The binder in this series covers a largely helical surface on the BTB domain of human zinc finger and BTB domain-containing protein 14. A strand and neighboring loops complete the patch, which mixes aromatic, aliphatic and charged side chains.

Target sequence: CDIAIVVEDVKFRAHRCVLAACSTYFKKLFKKLEVDSSSVIEIDFLRSDIFEEVLNYMYTAKISVKK

Starting design, a 94-residue minibinder: MSLKMKRAIFKFFKDLYDVRGEGYRSVRILYLALFNVVGGADPDISESALVDEIENAVDKQIKIIKKRSKKLAKKVLKFRKRFIKELRKIAAEN

Predicted starting complex, target first:
């Protein structure tokens, strides 16, 4: 994992490549972050249990081939 | 985005959570779509314009959900109607 995401004081570890491939929000965000070796992203518009579901979907969708 | 609008979005996510066990995986795509719209919105966007974007994103995903389950789509549509009505009320107040 190469990035940390904090939602409601809950820390999630993830991979930038997965987030960018699955989410336009993160794709745009990472375009702006060109130099940052210790990125911590804070999200304040949803609960951590909902973000966990979003994150799980992104990782599952990446390994599943669908039409 | 106002605190009231954040709370309304939170409530919609919670309402969708209550459909678990009836195609919960199909509803996850709605979580991502909403996350992308809300998280990616211009900080200066008017609340009315944000509601338009949210409505469009939700309706697009409901069409996808309907292909898998008309029953689930009907439930999500009920929550969506209340959700959009509340968002428009909040936008009108500001």
């Amino acid at each position: 994992c190469d990035i940390a995401i904090v939602v409601e004081d809950v820390k999630f570890r993830a991979h930038r490549c997965v987030l960018a491939a699955c989410s336009t929000y993160f794709k745009k965000l990472f375009k702006k972050l060109e130099v940052d070796s210790s990125s911590v992203i804070e999200i304040d518009f949803l609960r951590s249990d909902i973000f966990e579901e979003v994150l799980n979907y992104m990782y599952t969708a990446k390994i599943s081939v669908k039409k | 985005m106002s605190l009231k609008m954040k709370r309304a979005i939170f409530k919609f996510f919670k309402d969708l959570y209550d459909v678990r066990g009836e195609g919960y995986r199909s509803v996850r795509i709605l979580y991502l779509a909403l996350f992308n719209v809300v998280g990616g919105a211009d900080p200066d966007i008017s609340e009315s314009a944000l509601v338009d974007e949210i409505e469009n994103a939700v309706d697009k995903q409901i069409k996808i959900i309907k292909k898998r389950s008309k029953k689930l789509a009907k439930k999500v549509l009920k929550f969506r109607k209340r959700f959009i009505k509340e968002l428009r009320k909040i936008a009108a107040e500001n």

All structures and binding outcomes here are computational estimates, and none has been measured. Each candidate makes two swaps in the working design, the best one so far. Target residues are always identified as such; all others belong to the binder.

## Candidate 1

What does p.Phe35Tyr + p.Arg68Ile, in helices 2 and 3, do for a starting design that cannot be reliably placed on the target? Predicted affinity is lower. The placement remains uncertain, so there are no contacts to explain why.

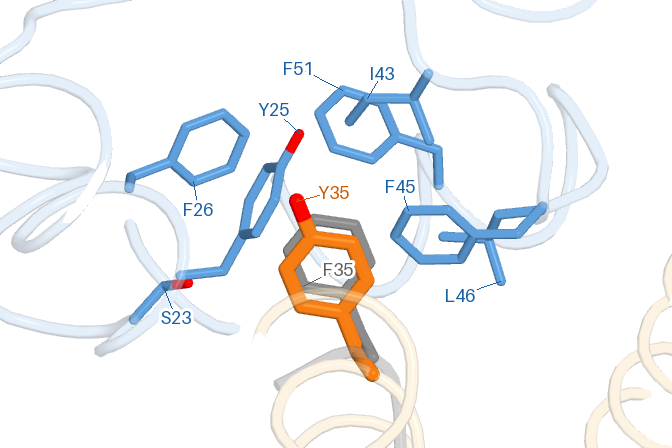
The p.Phe35Tyr swap near target Tyr25, Phe26 and Phe45, with the old side chain gray, the new one orange and target residues blue. These views use one predicted model apiece and draw its polar contacts as dashes; the discussion ignores those that don't recur across predictions.

## Candidate 2

How about p.Ile9Leu + p.Gly39Ala, in helices 1 and 2, again with no starting contacts to go on? The calculation strongly favors this pair, which becomes the working design. The binder now has a defined position, with Ala39 against target Tyr25 and Phe45, and Leu9 grazing the latter. Alanine may both steady the helix and supply a small nonpolar contact, though neither swap is tested alone.

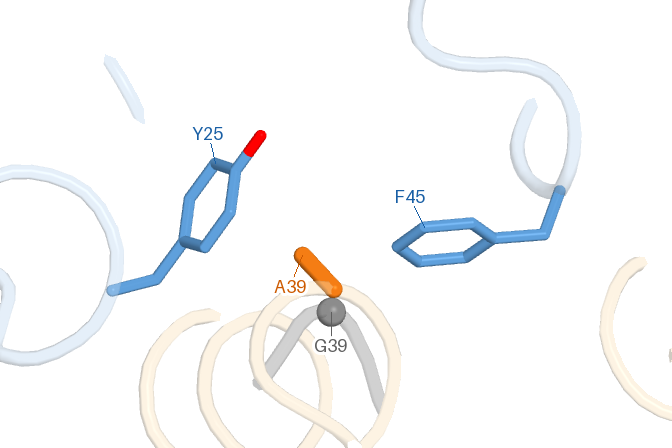
The p.Gly39Ala swap beside target Tyr25 and Phe45.

## Candidate 3

Phe13 in helix 1 rests on target Phe45, Leu46 and Ile50, while Arg28 in helix 2 forms a salt bridge with target Glu53 and lies against target Tyr57. What follows from p.Phe13Val + p.Arg28Tyr? It is predicted to be very damaging. No dependable bound arrangement remains, perhaps because valine covers less nonpolar surface and a rigid ring fits poorly where arginine could bend.

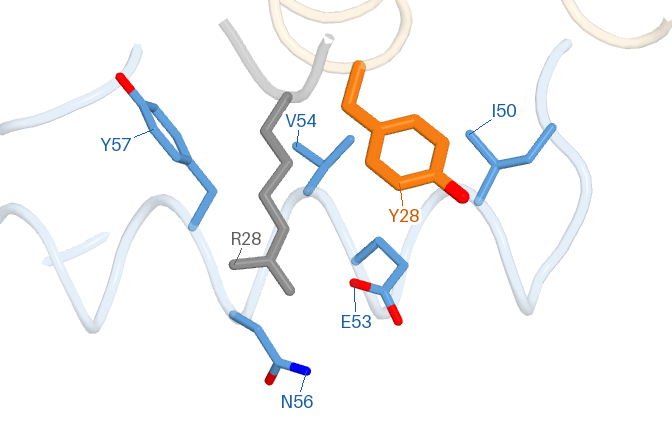
The p.Arg28Tyr swap with target Glu53, Val54 and Tyr57.

## Candidate 4

What happens with p.Arg25Met + p.Arg28Glu, which replaces a helix 2 arginine skimming target Tyr57 and reverses the charge facing target Glu53? The calculation disfavors it. Met25 stays peripheral, but Glu28 puts a negative charge near that target glutamate, a likely source of repulsion. Phe10 also loses contact with target Asp44.

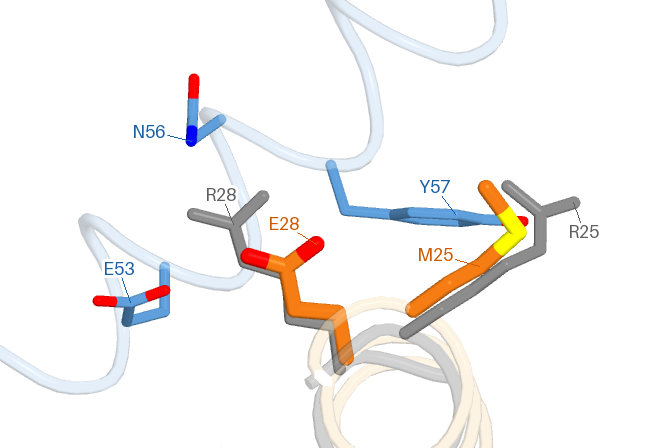
The p.Arg25Met + p.Arg28Glu swaps near target Glu53 and Tyr57.

## Candidate 5

Lys14 in helix 1 only brushes target Arg47 and Ile50, whereas Arg28 engages target Glu53 and Tyr57. How does p.Lys14Gln + p.Arg28Phe fare? Its predicted affinity is much lower. Gln14 makes little contact, and Phe28 keeps only target Tyr57. Phe10, Tyr31 and Leu32 lose contacts too, suggesting that the ring may unsettle the wider fit.

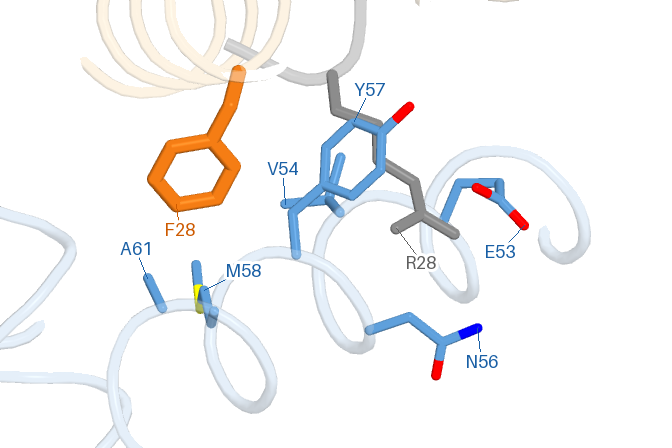
The p.Arg28Phe swap among target Glu53, Val54 and Tyr57.

## Candidate 6

What if the chemistry stays similar? With p.Arg28Lys + p.Phe35Trp, a positive charge remains at the position facing target Glu53, and an aromatic ring at the one surrounded by target Tyr25, Phe26, Ile43, Phe45 and Phe51. The pair is predicted to be very harmful. The binder loses its defined placement, possibly because tryptophan is too bulky for this hydrophobic pocket, although lysine may contribute.

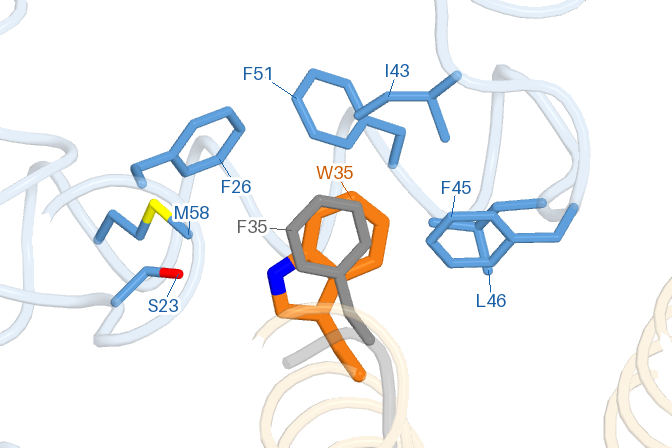
The p.Phe35Trp swap among target Phe26, Ile43, Phe45 and Phe51.

## Candidate 7

In helix 2, Ile29 leans on target Tyr57 and Val38 on target Phe45. Where does p.Ile29Leu + p.Val38Glu lead? To far lower predicted affinity, and no trustworthy model of the complex. Placing a carboxylate against a nonpolar ring is a plausible cost, but leucine's effect cannot be separated from it.

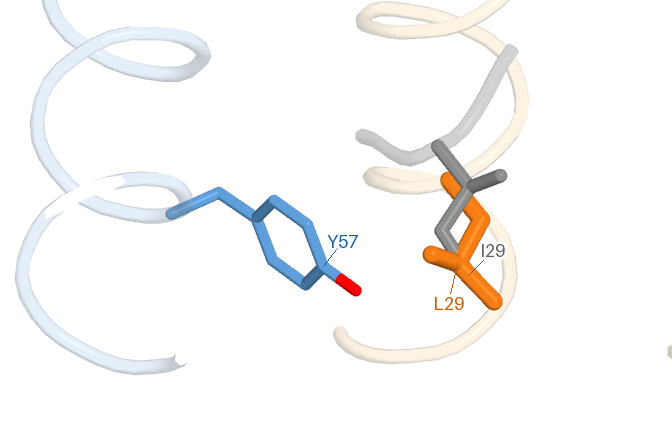
The p.Ile29Leu swap beside target Tyr57.

## Candidate 8

Arg28 and Ile29 both touch target Tyr57, and the arginine also pairs with target Glu53. What comes of p.Arg28Met + p.Ile29Asp? It is predicted to be advantageous, and both swaps join the working design.

Met28 lies across target Glu53, Val54 and Tyr57, while Asp29 hydrogen-bonds to that tyrosine. Elsewhere, Tyr17 gains a hydrogen bond to target Glu53 and Leu32 reaches target Val54, though some other packing is lost. The Arg28 salt bridge thus appears dispensable here, with flexible nonpolar packing and new hydrogen bonds probably compensating.

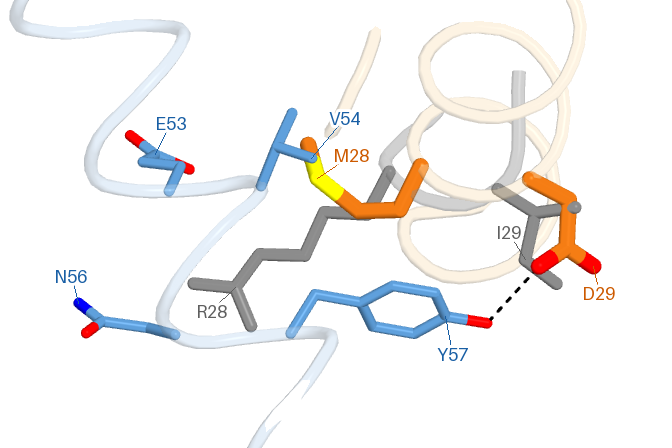
The p.Arg28Met + p.Ile29Asp swaps with target Glu53, Val54 and Tyr57.

## Candidate 9

Phe13 now sits on target Leu46 and Ile50, and Tyr24 in helix 2 hydrogen-bonds to target Glu53. What is the effect of p.Phe13Ile + p.Tyr24Phe? The calculation strongly disfavors it. Ile13 keeps the same partners, but Phe24 lacks the hydroxyl for the hydrogen bond, and Arg20 loses its salt bridge to the same glutamate. Disruption of this polar network may explain the drop.

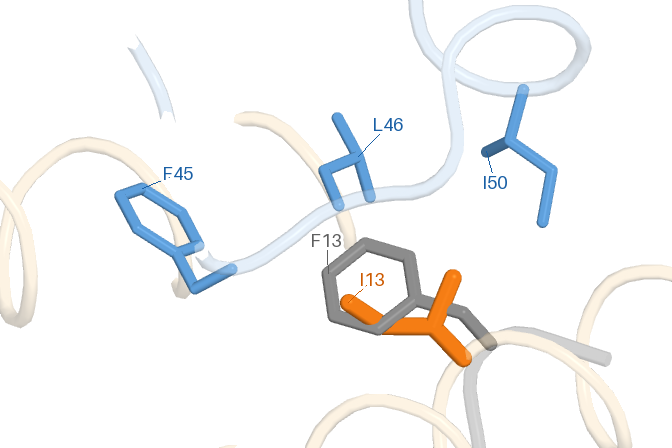
The p.Phe13Ile swap near target Phe45, Leu46 and Ile50.

## Candidate 10

With Phe35 in the hydrophobic pocket and Ala39 against target Tyr25 and Phe45, what does the extra bulk of p.Phe35Trp + p.Ala39Ile do? Predicted affinity is sharply lower. Trp35 reaches target Phe51 and Met58 but leaves target Tyr25, while Ile39 trades target Phe45 for target Ile43. The larger side chains probably fit less comfortably despite their reach.

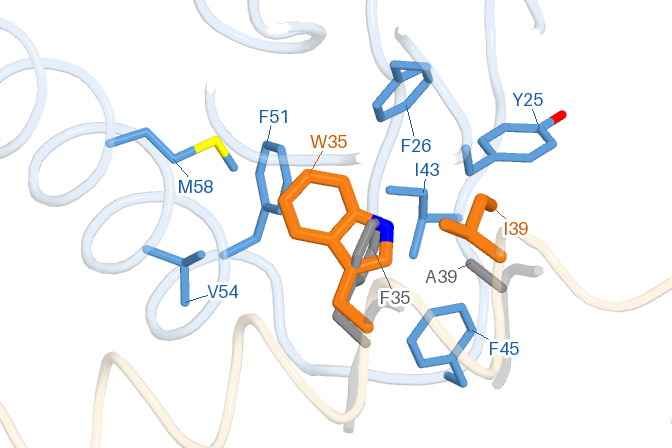
The p.Phe35Trp + p.Ala39Ile swaps among target Tyr25, Ile43, Phe45 and Met58.

## Candidate 11

Phe10 in helix 1 nestles against target Phe45, Leu46 and Arg47. Asn36 in helix 2 hydrogen-bonds to target Ser23 and Thr24 and to the backbone of target Tyr25. How does p.Phe10Leu + p.Asn36Leu compare? It is predicted to be severely damaging, and the binder's position becomes uncertain. Leucine offers neither a broad ring nor side-chain hydrogen bonds, and either loss could matter.

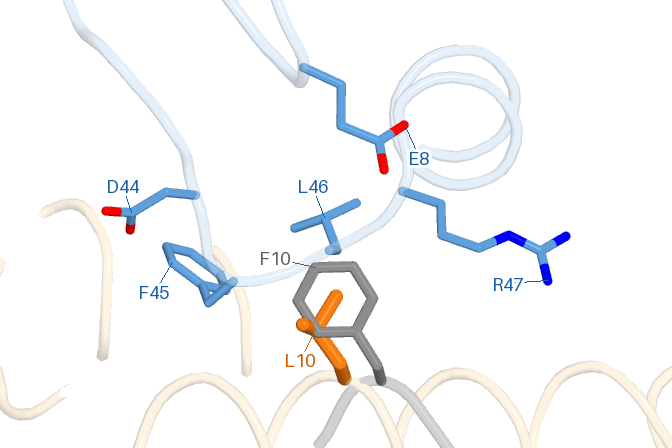
The p.Phe10Leu swap beside target Phe45, Leu46 and Arg47.

## Candidate 12

What about p.Asp29Glu + p.Phe35Tyr, which lengthens the acid bonded to target Tyr57 and adds a hydroxyl to the ring in the pocket? Predicted affinity is much lower. Glu29 loses the hydrogen bond, and Phe13 slips off target Ile50. Tyr35 keeps the same neighbors, but its hydroxyl may be costly to bury among them.

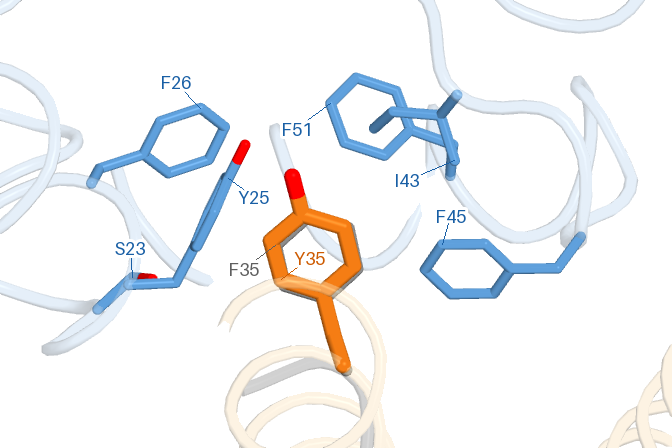
The p.Phe35Tyr swap among target Tyr25, Phe26, Ile43 and Phe45.

## Candidate 13

Phe35 and Ala39 share target Tyr25 and Phe45 as partners. What does the calculation make of p.Phe35Trp + p.Ala39Tyr? It heavily disfavors the pair. Neither new ring settles against target Phe45, and Phe13 loses target Ile50, as might happen if oversized side chains held the surfaces apart.

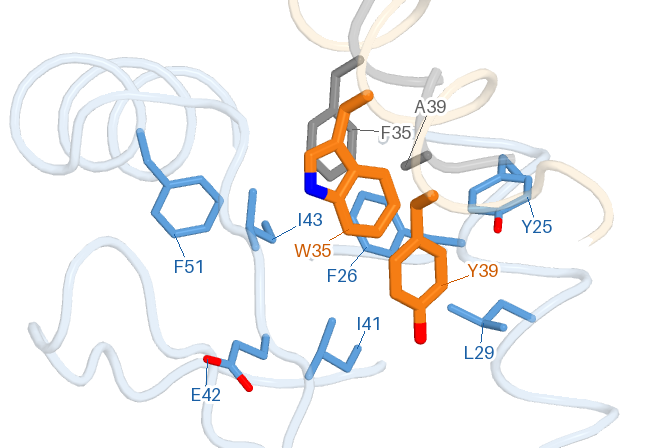
The p.Phe35Trp + p.Ala39Tyr swaps near target Tyr25, Phe26 and Ile43.

## Candidate 14

Leu9 just grazes target Phe45, while Tyr31 in helix 2 rests on target Ile50 and Val54. How does p.Leu9Ile + p.Tyr31Ile turn out? It is predicted to be helpful and becomes the working design. The restored Ile9 sits against target Phe45, and Ile31 hardly reaches target Val54. Tyr24 gains packing against target Glu53 and Tyr57, so the benefit may come from the interface resettling, even though other contacts lapse.

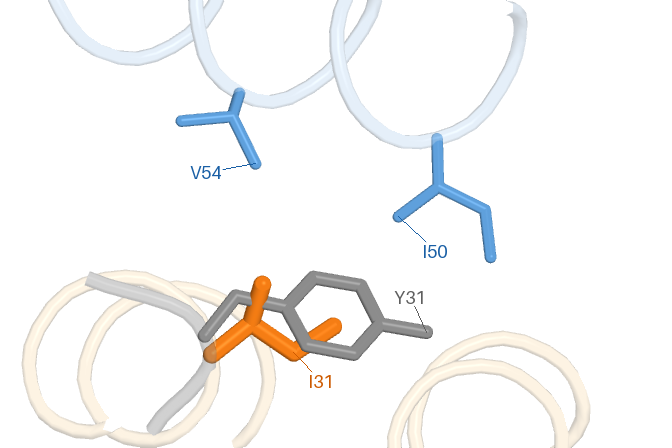
The p.Tyr31Ile swap beside target Ile50 and Val54.

## Candidate 15

Phe35 occupies the pocket, with Val38 alongside on target Phe45. What if p.Phe35Gln + p.Val38Trp shifts the aromatic bulk one helical turn along? The change is predicted to be very harmful, leaving no reliable bound structure. Polar glutamine probably suits the pocket poorly, and tryptophan may crowd its edge.

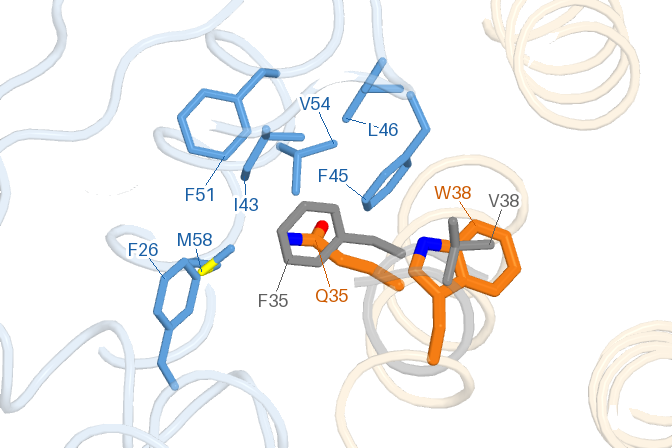
The p.Phe35Gln + p.Val38Trp swaps with target Phe26, Ile43, Phe45 and Phe51.

## Candidate 16

Arg25 lightly touches target Tyr57, Ala61 and Ser64, and Val38 still meets target Phe45. What does p.Arg25Met + p.Val38Thr bring? It is predicted to be tolerated, with essentially no change, so the working design stays as it is. Met25 makes a backbone hydrogen bond with target Tyr57. Thr38 preserves valine's contact, probably because their shapes are so alike.

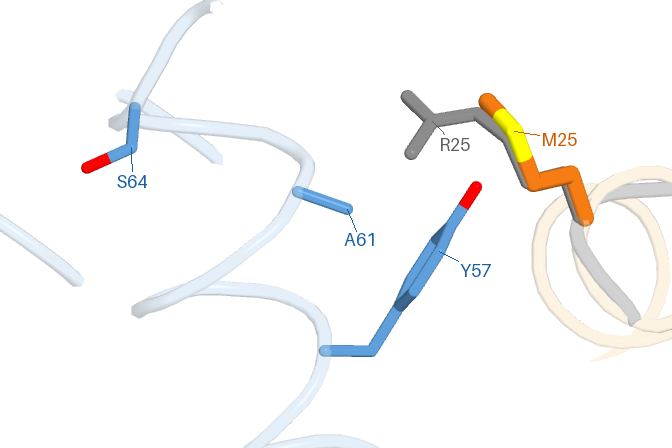
The p.Arg25Met swap near target Tyr57, Ala61 and Ser64.

## Candidate 17

Ile9 contacts target Phe45, and Asn36 now hydrogen-bonds to target Ser23 alone. What results from p.Ile9Gly + p.Asn36Asp? Predicted affinity is higher, and both swaps are carried forward.

Gly9 makes no lasting contact, but Asp36 hydrogen-bonds to target Ser23 and Thr24, including the threonine's backbone. Asp29 gains a salt bridge with target Lys62, and Lys14 no longer sits near the like charge of target Arg47. Carboxylates readily accept hydrogen bonds from hydroxyls and backbone amides, so the polar gains plausibly outweigh the lost packing.

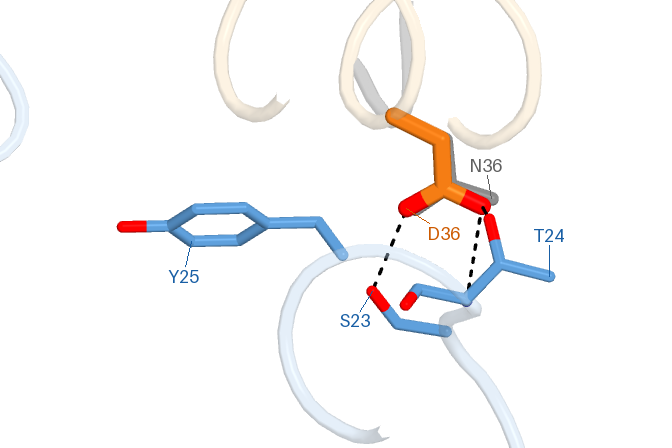
The p.Asn36Asp swap beside target Ser23, Thr24 and Tyr25.

## Candidate 18

Tyr24 bonds to target Glu53 and lies against target Tyr57, while Ala39 meets target Tyr25 and Phe45. How does p.Tyr24Ser + p.Ala39Leu do? It is disfavored by the calculation. Leu39 adds contacts with target Phe26 and Ile43, but Ser24 loses the tyrosine's partners, and Tyr17 also stops hydrogen-bonding to target Glu53. These losses, crowding at position 39, or both could be responsible.

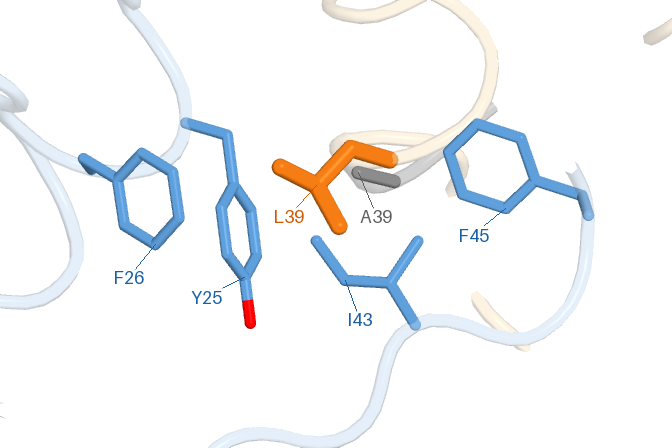
The p.Ala39Leu swap among target Tyr25, Phe26, Ile43 and Phe45.

## Candidate 19

Asp29 links to target Tyr57 and Lys62, and Phe35 reaches target Phe51 within the pocket. What happens with p.Asp29Leu + p.Phe35Tyr? Predicted affinity is far lower. Leu29 rests on target Tyr57 without the hydrogen bond or salt bridge, and Tyr35 loses target Phe51. Removing a charge from polar partners and adding a hydroxyl among nonpolar ones may both be costly.

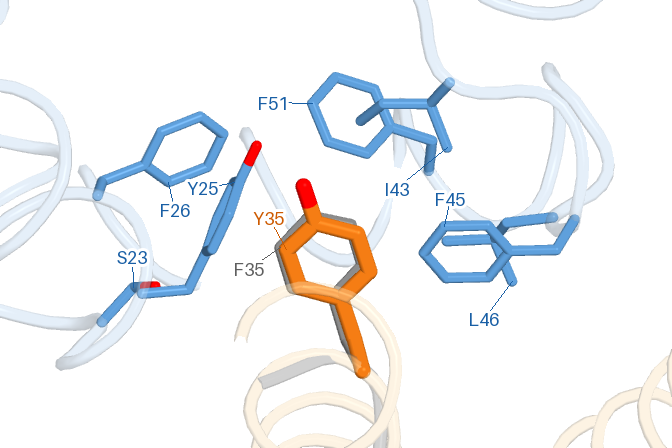
The p.Phe35Tyr swap with target Tyr25, Phe26, Phe45 and Phe51.

## What this target wants

The best design overall is candidate 17, with predicted affinity far above that of the start. It carries p.Ile9Gly + p.Arg28Met + p.Ile29Asp + p.Tyr31Ile + p.Asn36Asp + p.Gly39Ala.

Final sequence: MSLKMKRAGFKFFKDLYDVRGEGYRSVMDLILALFDVVAGADPDISESALVDEIENAVDKQIKIIKKRSKKLAKKVLKFRKRFIKELRKIAAEN

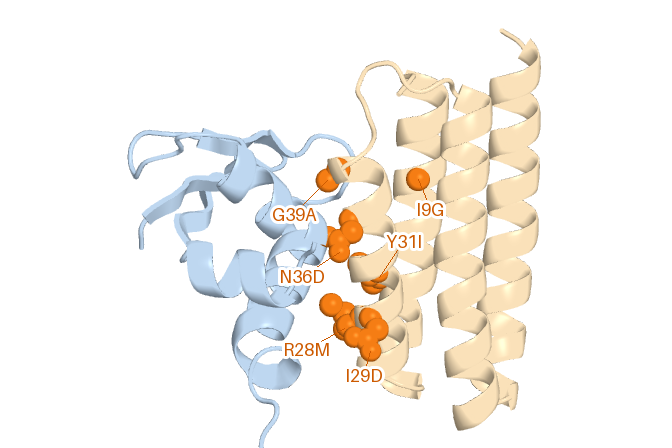
The final complex, with the target pale blue, the binder pale orange and side chains that differ from the start as orange spheres.

The predictions favor a closely fitted hydrophobic center. Phe35 sits among target Tyr25, Phe26, Ile43, Phe45 and Phe51, flanked by a small alanine at 39 and a valine-sized residue at 38. From helix 1, Phe10 and Phe13 cover target Phe45 and Leu46. At 28, flexible methionine suits the surface formed by target Glu53, Val54 and Tyr57.

Around this packing, they favor matched polar groups: Asp36 for target Ser23 and Thr24, Asp29 for target Tyr57 and Lys62, and Tyr17, Arg20 and Tyr24 for target Glu53. Lys6 adds a modelled salt bridge to target Asp44. Positions 9 and 25 appear more forgiving, and 31 needs no aromatic ring.

Because the swaps come in pairs, lessons about single positions remain inferences. With that caution, the predictions argue against replacing Phe35, even with another aromatic, and against shrinking Phe10 or Phe13. They also disfavor bulk at 39, an acid at 28 or 38, a ring at 28, and removing the hydrogen-bonding groups at 24, 29 or 36.